# Mutating a nanobody against a YlxR family protein

The target was a YlxR family protein from Nocardiaceae, possibly a single domain of it. Its site lay across helices and adjoining loops, where hydrophobic side chains sat among acidic ones.

Target sequence: MRTCVGCKKRVPTVDLLRVVVGRTGVIPDVRRRLPGRGAWLHLDPSCLDNAVRRRAFGRALRVPGTVDLSAVHTYIAGVEAVGDGPERSTSSAQSHTGRSAVPDEKNRHQH

Starting nanobody (VHH) sequence: QVQLQESGGGLVQPGGSLRLSCAASGFTSSNSMLSWVRQAPGEGREWVSSIIVASGSTYYADSVKGRFTIARDNVKNTLYLLMDSLKSDDTAVYYCAKLTYDRRTSSGEQYWGQGTQVTVSS

The two are predicted to dock like this:
Amino acid sequence: MRTCVGCKKRVPTVDLLRVVVGRTGVIPDVRRRLPGRGAWLHLDPSCLDNAVRRRAFGRALRVPGTVDLSAVHTYIAGVEAVGDGPERSTSSAQSHTGRSAVPDEKNRHQH
Amino acid sequence: QVQLQESGGGLVQPGGSLRLSCAASGFTSSNSMLSWVRQAPGEGREWVSSIIVASGSTYYADSVKGRFTIARDNVKNTLYLLMDSLKSDDTAVYYCAKLTYDRRTSSGEQYWGQGTQVTVSS
Repeated sequence: MRTCVGCKKRVPTVDLLRVVVGRTGVIPDVRRRLPGRGAWLHLDPSCLDNAVRRRAFGRALRVPGTVDLSAVHTYIAGVEAVGDGPERSTSSAQSHTGRSAVPDEKNRHQH
Repeated sequence: QVQLQESGGGLVQPGGSLRLSCAASGFTSSNSMLSWVRQAPGEGREWVSSIIVASGSTYYADSVKGRFTIARDNVKNTLYLLMDSLKSDDTAVYYCAKLTYDRRTSSGEQYWGQGTQVTVSS
């Protein structure tokens, strides 16, 4: 059980994305393996918006000032409705219309 | 069945402007986030901008801040991206995306348009 920094509700971690401080800002920790203090967030857009408006990421992650959330926005904008396990390399969308078009990492982005 | 349809892309010279539109069919619930995401040839997808339906809050990637404006017409259910001061680095296919999250199932439904090409070249 963890508290979502957006809605402040204590829920099972299966429902939450862990985020941590990375080199250039706050980054998603989908596999929950990155070191350091984490914050937890629903993939619900209202939770992201609430957390930003309340400056909850800085408080939860113990960082001063404004934090860069571009990586979190990228993750949430690119997430499909289909299983968000370790990676999407094994998942396949179930759709008669072929709506499984969440982009995978075609490029191995270096930093 | 298309829920999102982009338009307004085209060829423009550096320094030029374009306005992209994304018509959404059906209802857009208040728990949705609408986004523009772009992909240049041979590159990964890059988030550009988002608007939160419930609050109207807008967010921009640093690469476009000050040059691009996201806006939504609630009556027409249409998302816009006004692009000014275009550079060659802005050349990409621009996608409109909608994420609607359902707390009952702890899942999001995500829809993408087909994309509209923006080409900035002299």

All structures and binding outcomes here were computed, and none was measured. Numbering is sequential along each chain and follows no antibody scheme.

Initially, the binder's CDR2 surrounded target D49, its framework W47 lay against target S70, H73 and T74, and its CDR1 touched target P45. CDR3 reached target D15, H42 through P45, I76 and A77. Each variant was built on, and compared with, the incumbent, the best design so far.

## 1. S57Q/G108K

S57Q/G108K was predicted to leave binding about the same and was not kept. In CDR2, glutamine replaced serine's hydrogen bond to target D49 with packing, while the CDR3 lysine only grazed target I76. The pose shifted, adding contacts elsewhere that may have offset the lost bond.

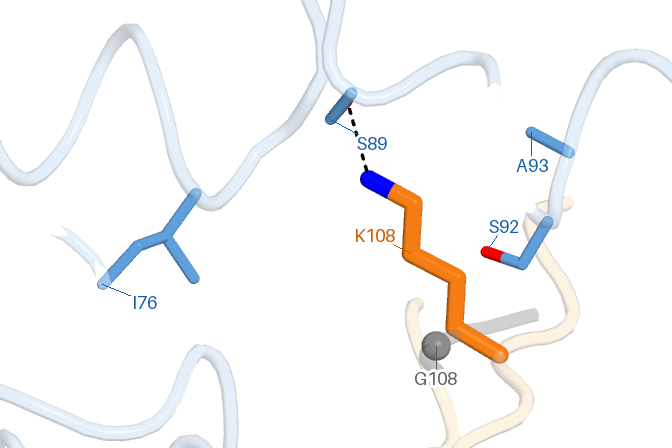
G108K near target I76, S89, S92 and A93, with the old side chain gray, the new one orange and target residues blue. The close-ups each come from a single predicted structure, whose polar contacts are dashed; some don't hold up in repeat predictions, and the text doesn't count them.

## 2. Y101L

Y101L, in CDR3, was predicted to weaken binding greatly. Leucine still lay against target L43 and D44 and even reached P45, but the binder moved and its R103 left target H42. Tyrosine's broad, flat ring may have fitted this loop in a way that a branched side chain could not.

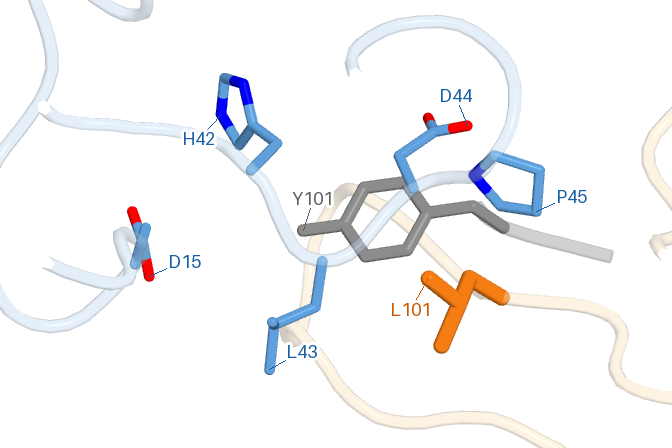
Y101L with target D15, H42, L43, D44 and P45.

## 3. S32N

With S32N, predicted binding hardly changed, and the starting design stayed. This CDR1 serine had only brushed target P45, and asparagine found no lasting partner, consistent with a position at the edge of the interface.

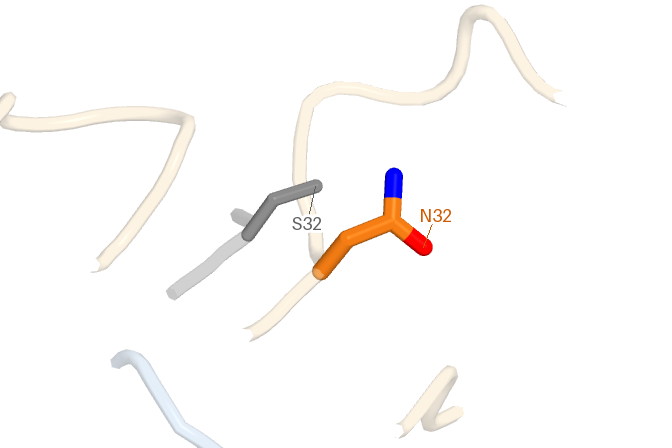
S32N, with no target residue close enough to draw.

## 4. M33N

M33N was predicted to weaken binding severely. The CDR1 methionine had rested on target P45, and the asparagine variant could not be placed reliably. A short polar amide was probably a poor substitute for a flexible hydrophobic chain against the proline ring.

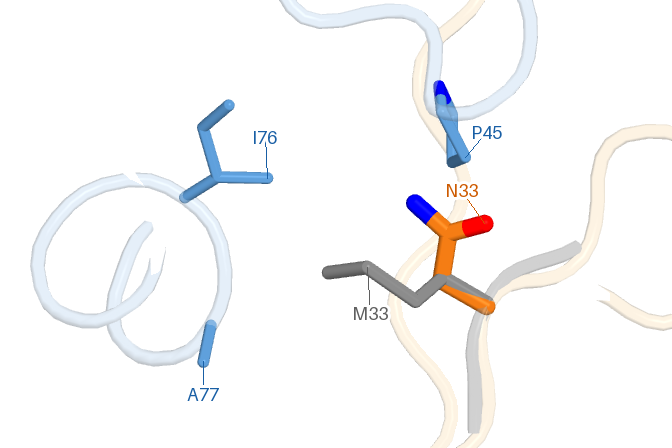
M33N laid onto the earlier design's pose, with target P45, I76 and A77.

## 5. S57T/Y59G

The CDR2 pair S57T/Y59G was predicted to weaken binding. Threonine preserved the hydrogen bond to target D49, but glycine gave up both tyrosine's bond to D49 and its packing against target V52 and H73, and the pose changed. Losing the ring was a plausible cost, although either mutation could have contributed.

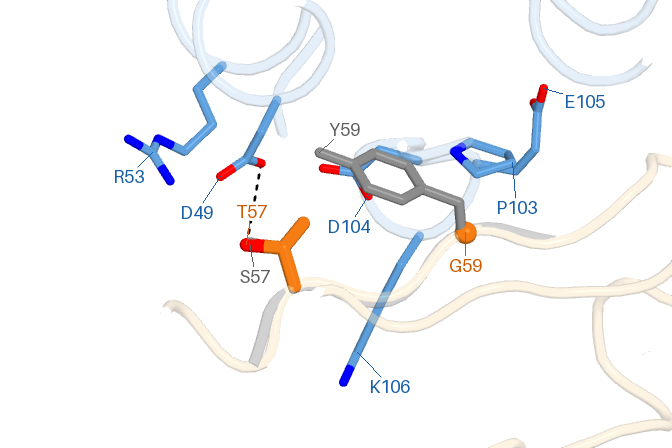
Y59G and S57T, with the old binder laid onto the new pose, near target D49, R53 and P103 through K106.

## 6. Q110T

Q110T was predicted to strengthen binding, and this variant became the incumbent. Like glutamine, the CDR3 threonine hydrogen-bonded to the backbone of target A77, and its own backbone now bonded to that of target S89. Binder M33 gained contact with target A77, while binder R103 lost target H42. The shorter side chain may have let the loop settle closer while keeping its polar contact.

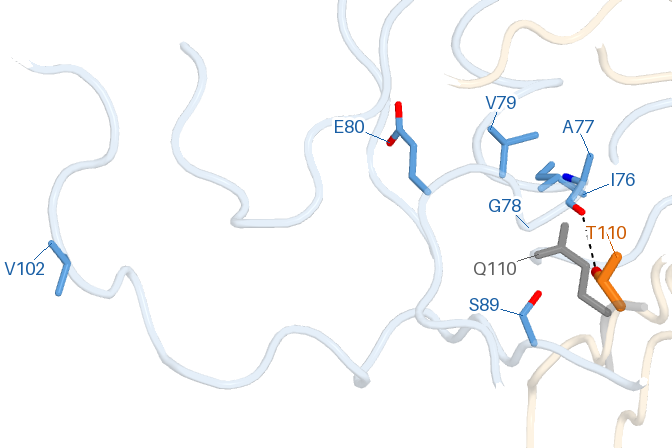
Q110T with target I76 through E80, S89 and V102.

## 7. S57T

On its own, S57T was predicted to weaken binding. Serine and threonine both hydrogen-bonded to target D49, so the contacts did not explain the difference. Threonine's extra methyl group may have been awkward in this part of CDR2.

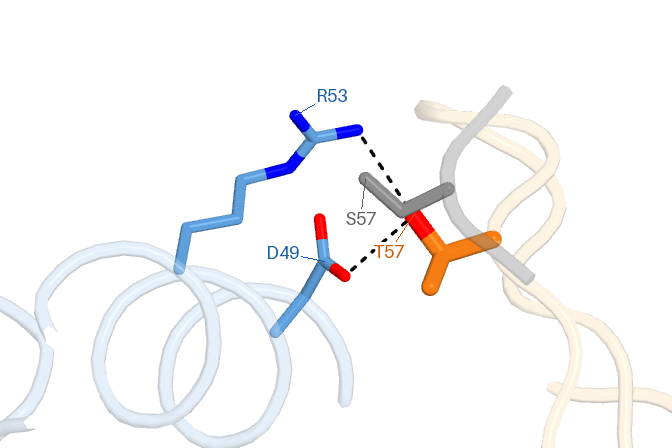
S57T beside target D49 and R53.

## 8. T110E

T110E was predicted to weaken binding sharply. Threonine had bonded to the backbone at target A77 and S89, whereas the glutamate variant had no dependable pose. A carboxylate cannot donate a hydrogen bond to a backbone carbonyl, and nearby target E80 may have repelled it.

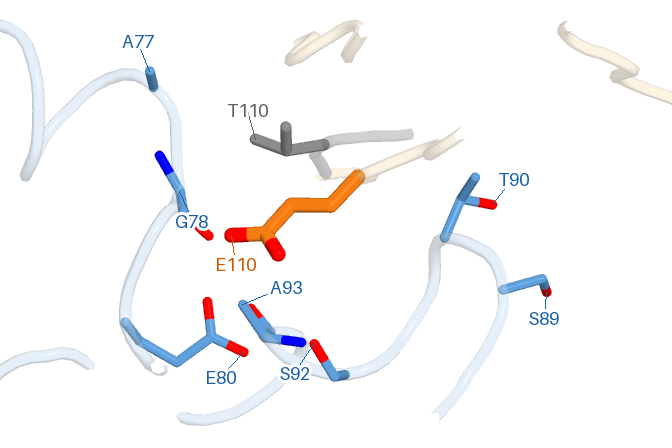
T110E with target A77, G78, E80, S89, T90, S92 and A93.

## 9. S35D/S50R

Together, S35D/S50R were predicted to weaken binding greatly. Binder S35 in CDR1 had lightly touched target A77, as S50 in CDR2 had target H73. No reliable pose emerged afterward. Burying charged groups where small serines had sat may have been costly, but their effects could not be separated.

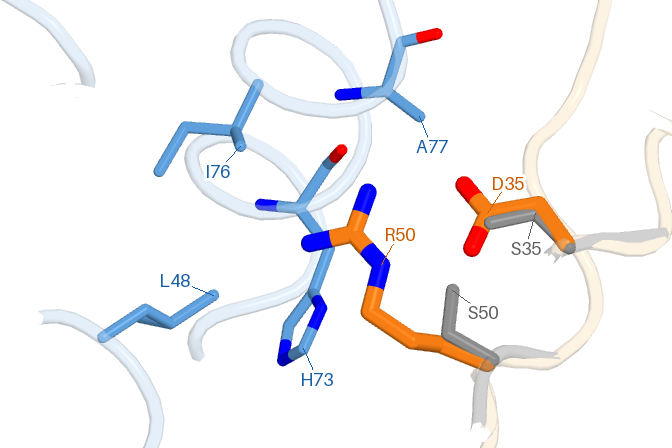
S50R and S35D laid onto the earlier design's pose, with target L48, H73, I76 and A77.

## 10. G108Y/E109L

G108Y/E109L, in CDR3, was predicted to weaken binding. Tyrosine packed against target L43, V79 and G98 and bonded to the G98 backbone, while leucine, replacing a loosely engaged glutamate, met target S95. However, the pose shifted, glycine's backbone bond to target S91 disappeared, binder Y101 left target P45, and binder T110 lost its bond to target A77. The new contacts apparently did not repay that disruption.

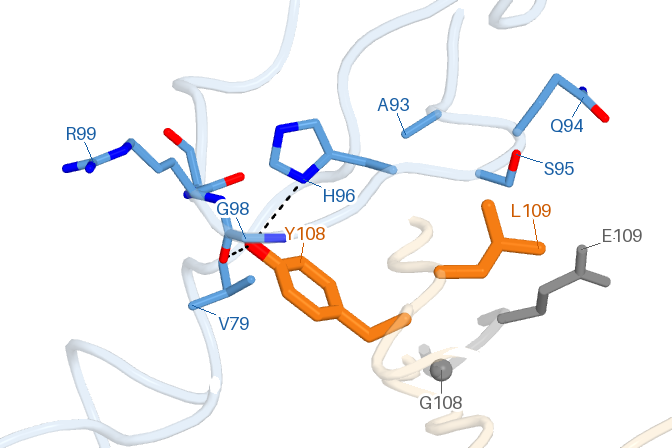
G108Y and E109L with target V79, A93 through H96 and G98 through S100.

## 11. T110H

Predicted binding was essentially unchanged by T110H, so threonine stayed. In a shifted pose, histidine leaned on target G78 instead of bonding to target A77 and S89. Those hydrogen bonds therefore seemed replaceable by suitable packing.

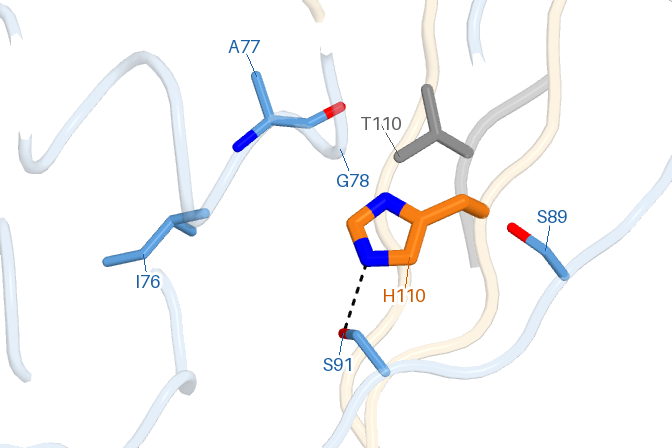
T110H with target I76, A77, G78, S89 and S91.

## 12. L99Y/S106K

L99Y/S106K was predicted to strengthen binding, and both CDR3 mutations joined Q110T in the incumbent. As the pose adjusted, tyrosine kept leucine's contacts with target P45 and I76, packed against target L43 and hydrogen-bonded to its backbone. Lysine lost serine's hydrogen bond to target D15 but stayed against it. A hydroxyl-bearing ring suited a hydrophobic patch edged by backbone, and a positive charge may have suited the aspartate, but neither mutation was tested alone.

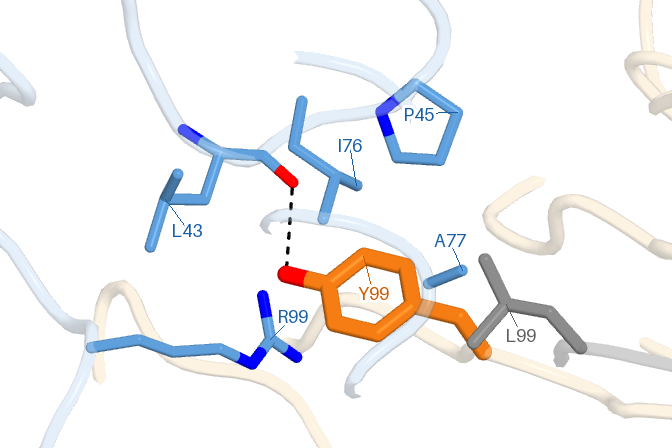
L99Y with target L43, P45, I76, A77 and R99.

## 13. R103H/S107N

R103H/S107N made little difference to predicted binding and was not carried forward. In CDR3, arginine's salt bridge to target D44 gave way to a faint histidine contact, while asparagine skimmed target S91 through A93, where serine had lacked a partner. The salt bridge appeared dispensable, though new packing of binder Y59 against target D49 may have compensated.

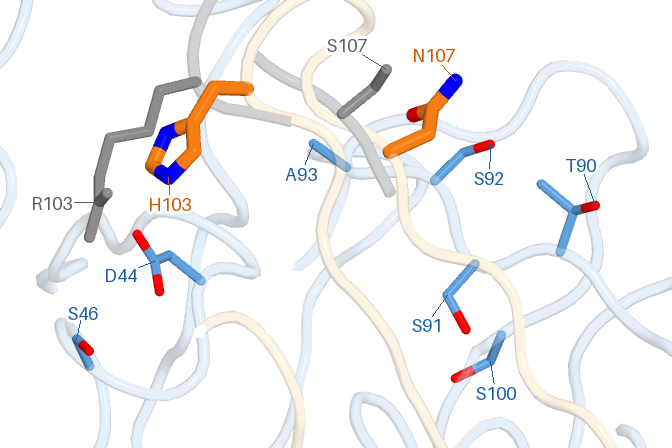
S107N and R103H with target D44, S46, T90 through A93 and S100.

## 14. S57R/Y101N

S57R/Y101N was predicted to weaken binding by a wide margin. Arginine exchanged serine's hydrogen bond for a salt bridge to target D49. Asparagine bonded to the backbone of target L43 and still touched D44, but lost tyrosine's packing against target L43 and P45. The earlier Y101L result pointed toward the missing ring, without clearing the arginine.

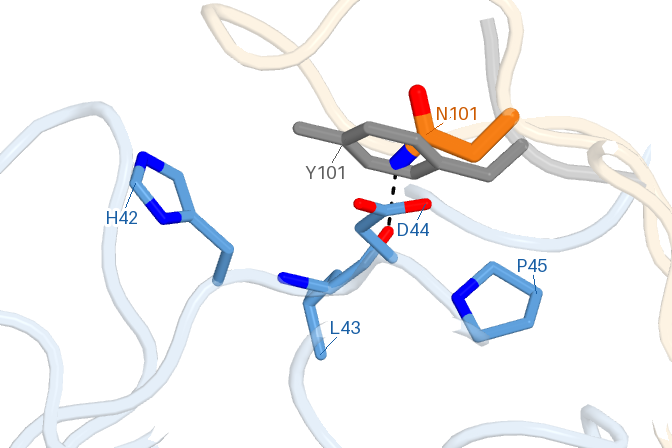
Y101N with target H42, L43, D44 and P45.

## 15. T110D

T110D was predicted to weaken binding drastically. Threonine had bonded to target A77 and nestled against A77 and G78, whereas aspartate held no stable contact. The binder shifted, its V37 leaving target V79 and its Y101 leaving target P45. Since glutamate also fared badly while glutamine and histidine were tolerated, negative charge was the likeliest cause.

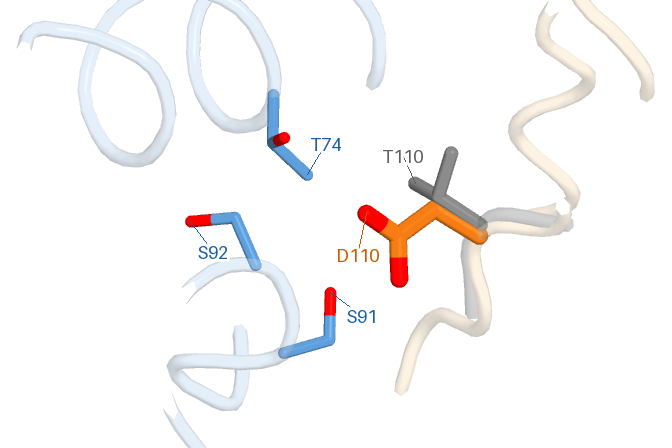
T110D, with the old binder laid onto the new pose, near target T74, S91 and S92.

## 16. S32I/S57G

The combination S32I/S57G was predicted to weaken binding. Isoleucine, like serine before it, scarcely reached target P45, while glycine lost the hydrogen bond to target D49 and the pose moved. Removing that hydroxyl with no packing in its place was a reasonable explanation, though the isoleucine could also have mattered.

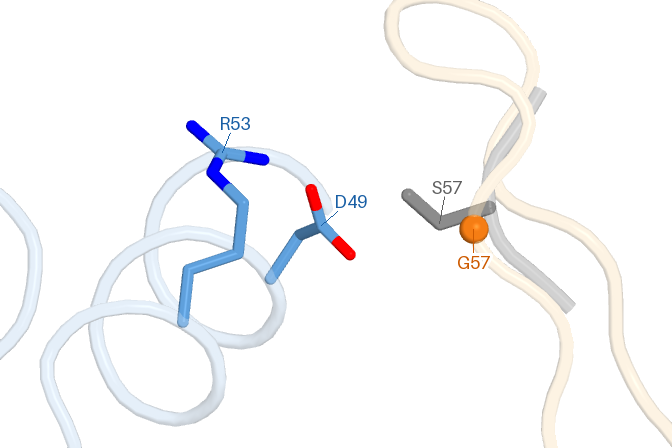
S57G beside target D49 and R53.

## 17. G108Y

G108Y alone was predicted to weaken binding. Glycine had grazed target H96, and tyrosine merely grazed target L43. In the altered pose, binder R103 gained contacts with target D44 and S46, but binder Y101 again left target P45 and binder T110 lost its bond to target A77. Because lysine had been tolerated here in the first variant, the trouble may have been the rigid ring more than the loss of glycine.

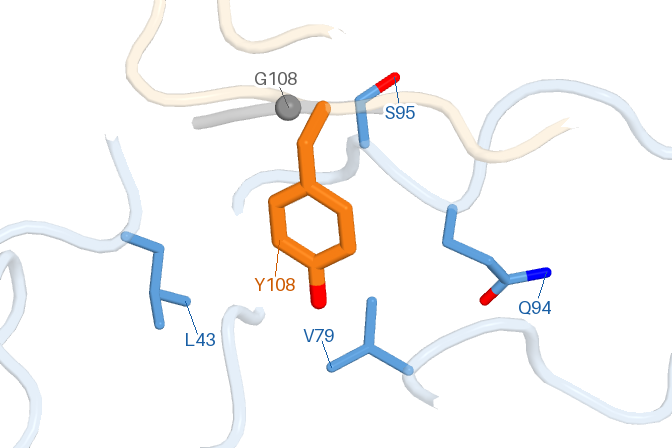
G108Y with target L43, V79, Q94 and S95.

## The final design and what the target wants

The best design was variant 12, carrying L99Y/S106K/Q110T. Together, these mutations were predicted to strengthen binding greatly over the start, with a confidently modelled interface.

Final sequence: QVQLQESGGGLVQPGGSLRLSCAASGFTSSNSMLSWVRQAPGEGREWVSSIIVASGSTYYADSVKGRFTIARDNVKNTLYLLMDSLKSDDTAVYYCAKYTYDRRTKSGETYWGQGTQVTVSS

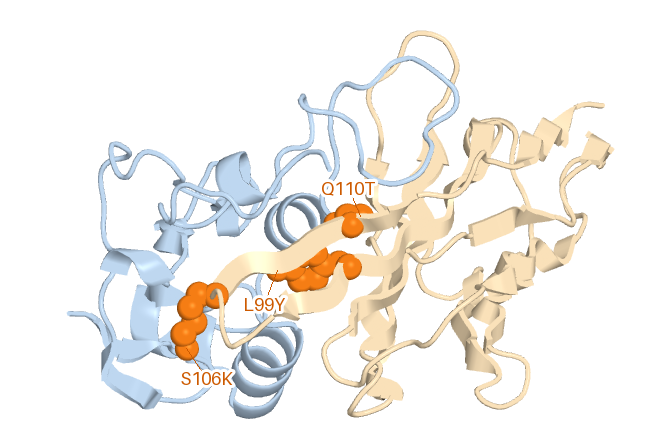
The final complex, with the target pale blue, the binder pale orange and side chains that differ from the start as orange spheres.

The predictions favored hydrophobic and aromatic cover over target L43, P45, I76 and A77, supplied by binder M33, Y99 and Y101. Y99 was favored only as tested, alongside binder K106 against target D15. Around target D49, they favored the hydroxyls of binder S55, S57 and Y59, with the tyrosine ring also covering target V52 and H73. Binder position 110 did best with threonine or histidine beside target A77 and G78. The binder's framework completed the interface, with W47 against target S70, H73 and T74, and V37, R45, Y95 and W112 around target V79 and P86, although none of these was mutated.

The predictions argued against an acidic residue at binder position 110, asparagine at 33, loss of the ring at 101, threonine at 57 and tyrosine at 108. Paired mutations also cast doubt on glycine at 57 or 59 and on charges at 35 and 50. Overall, they favored filling out the existing interface while keeping its aromatic packing in place.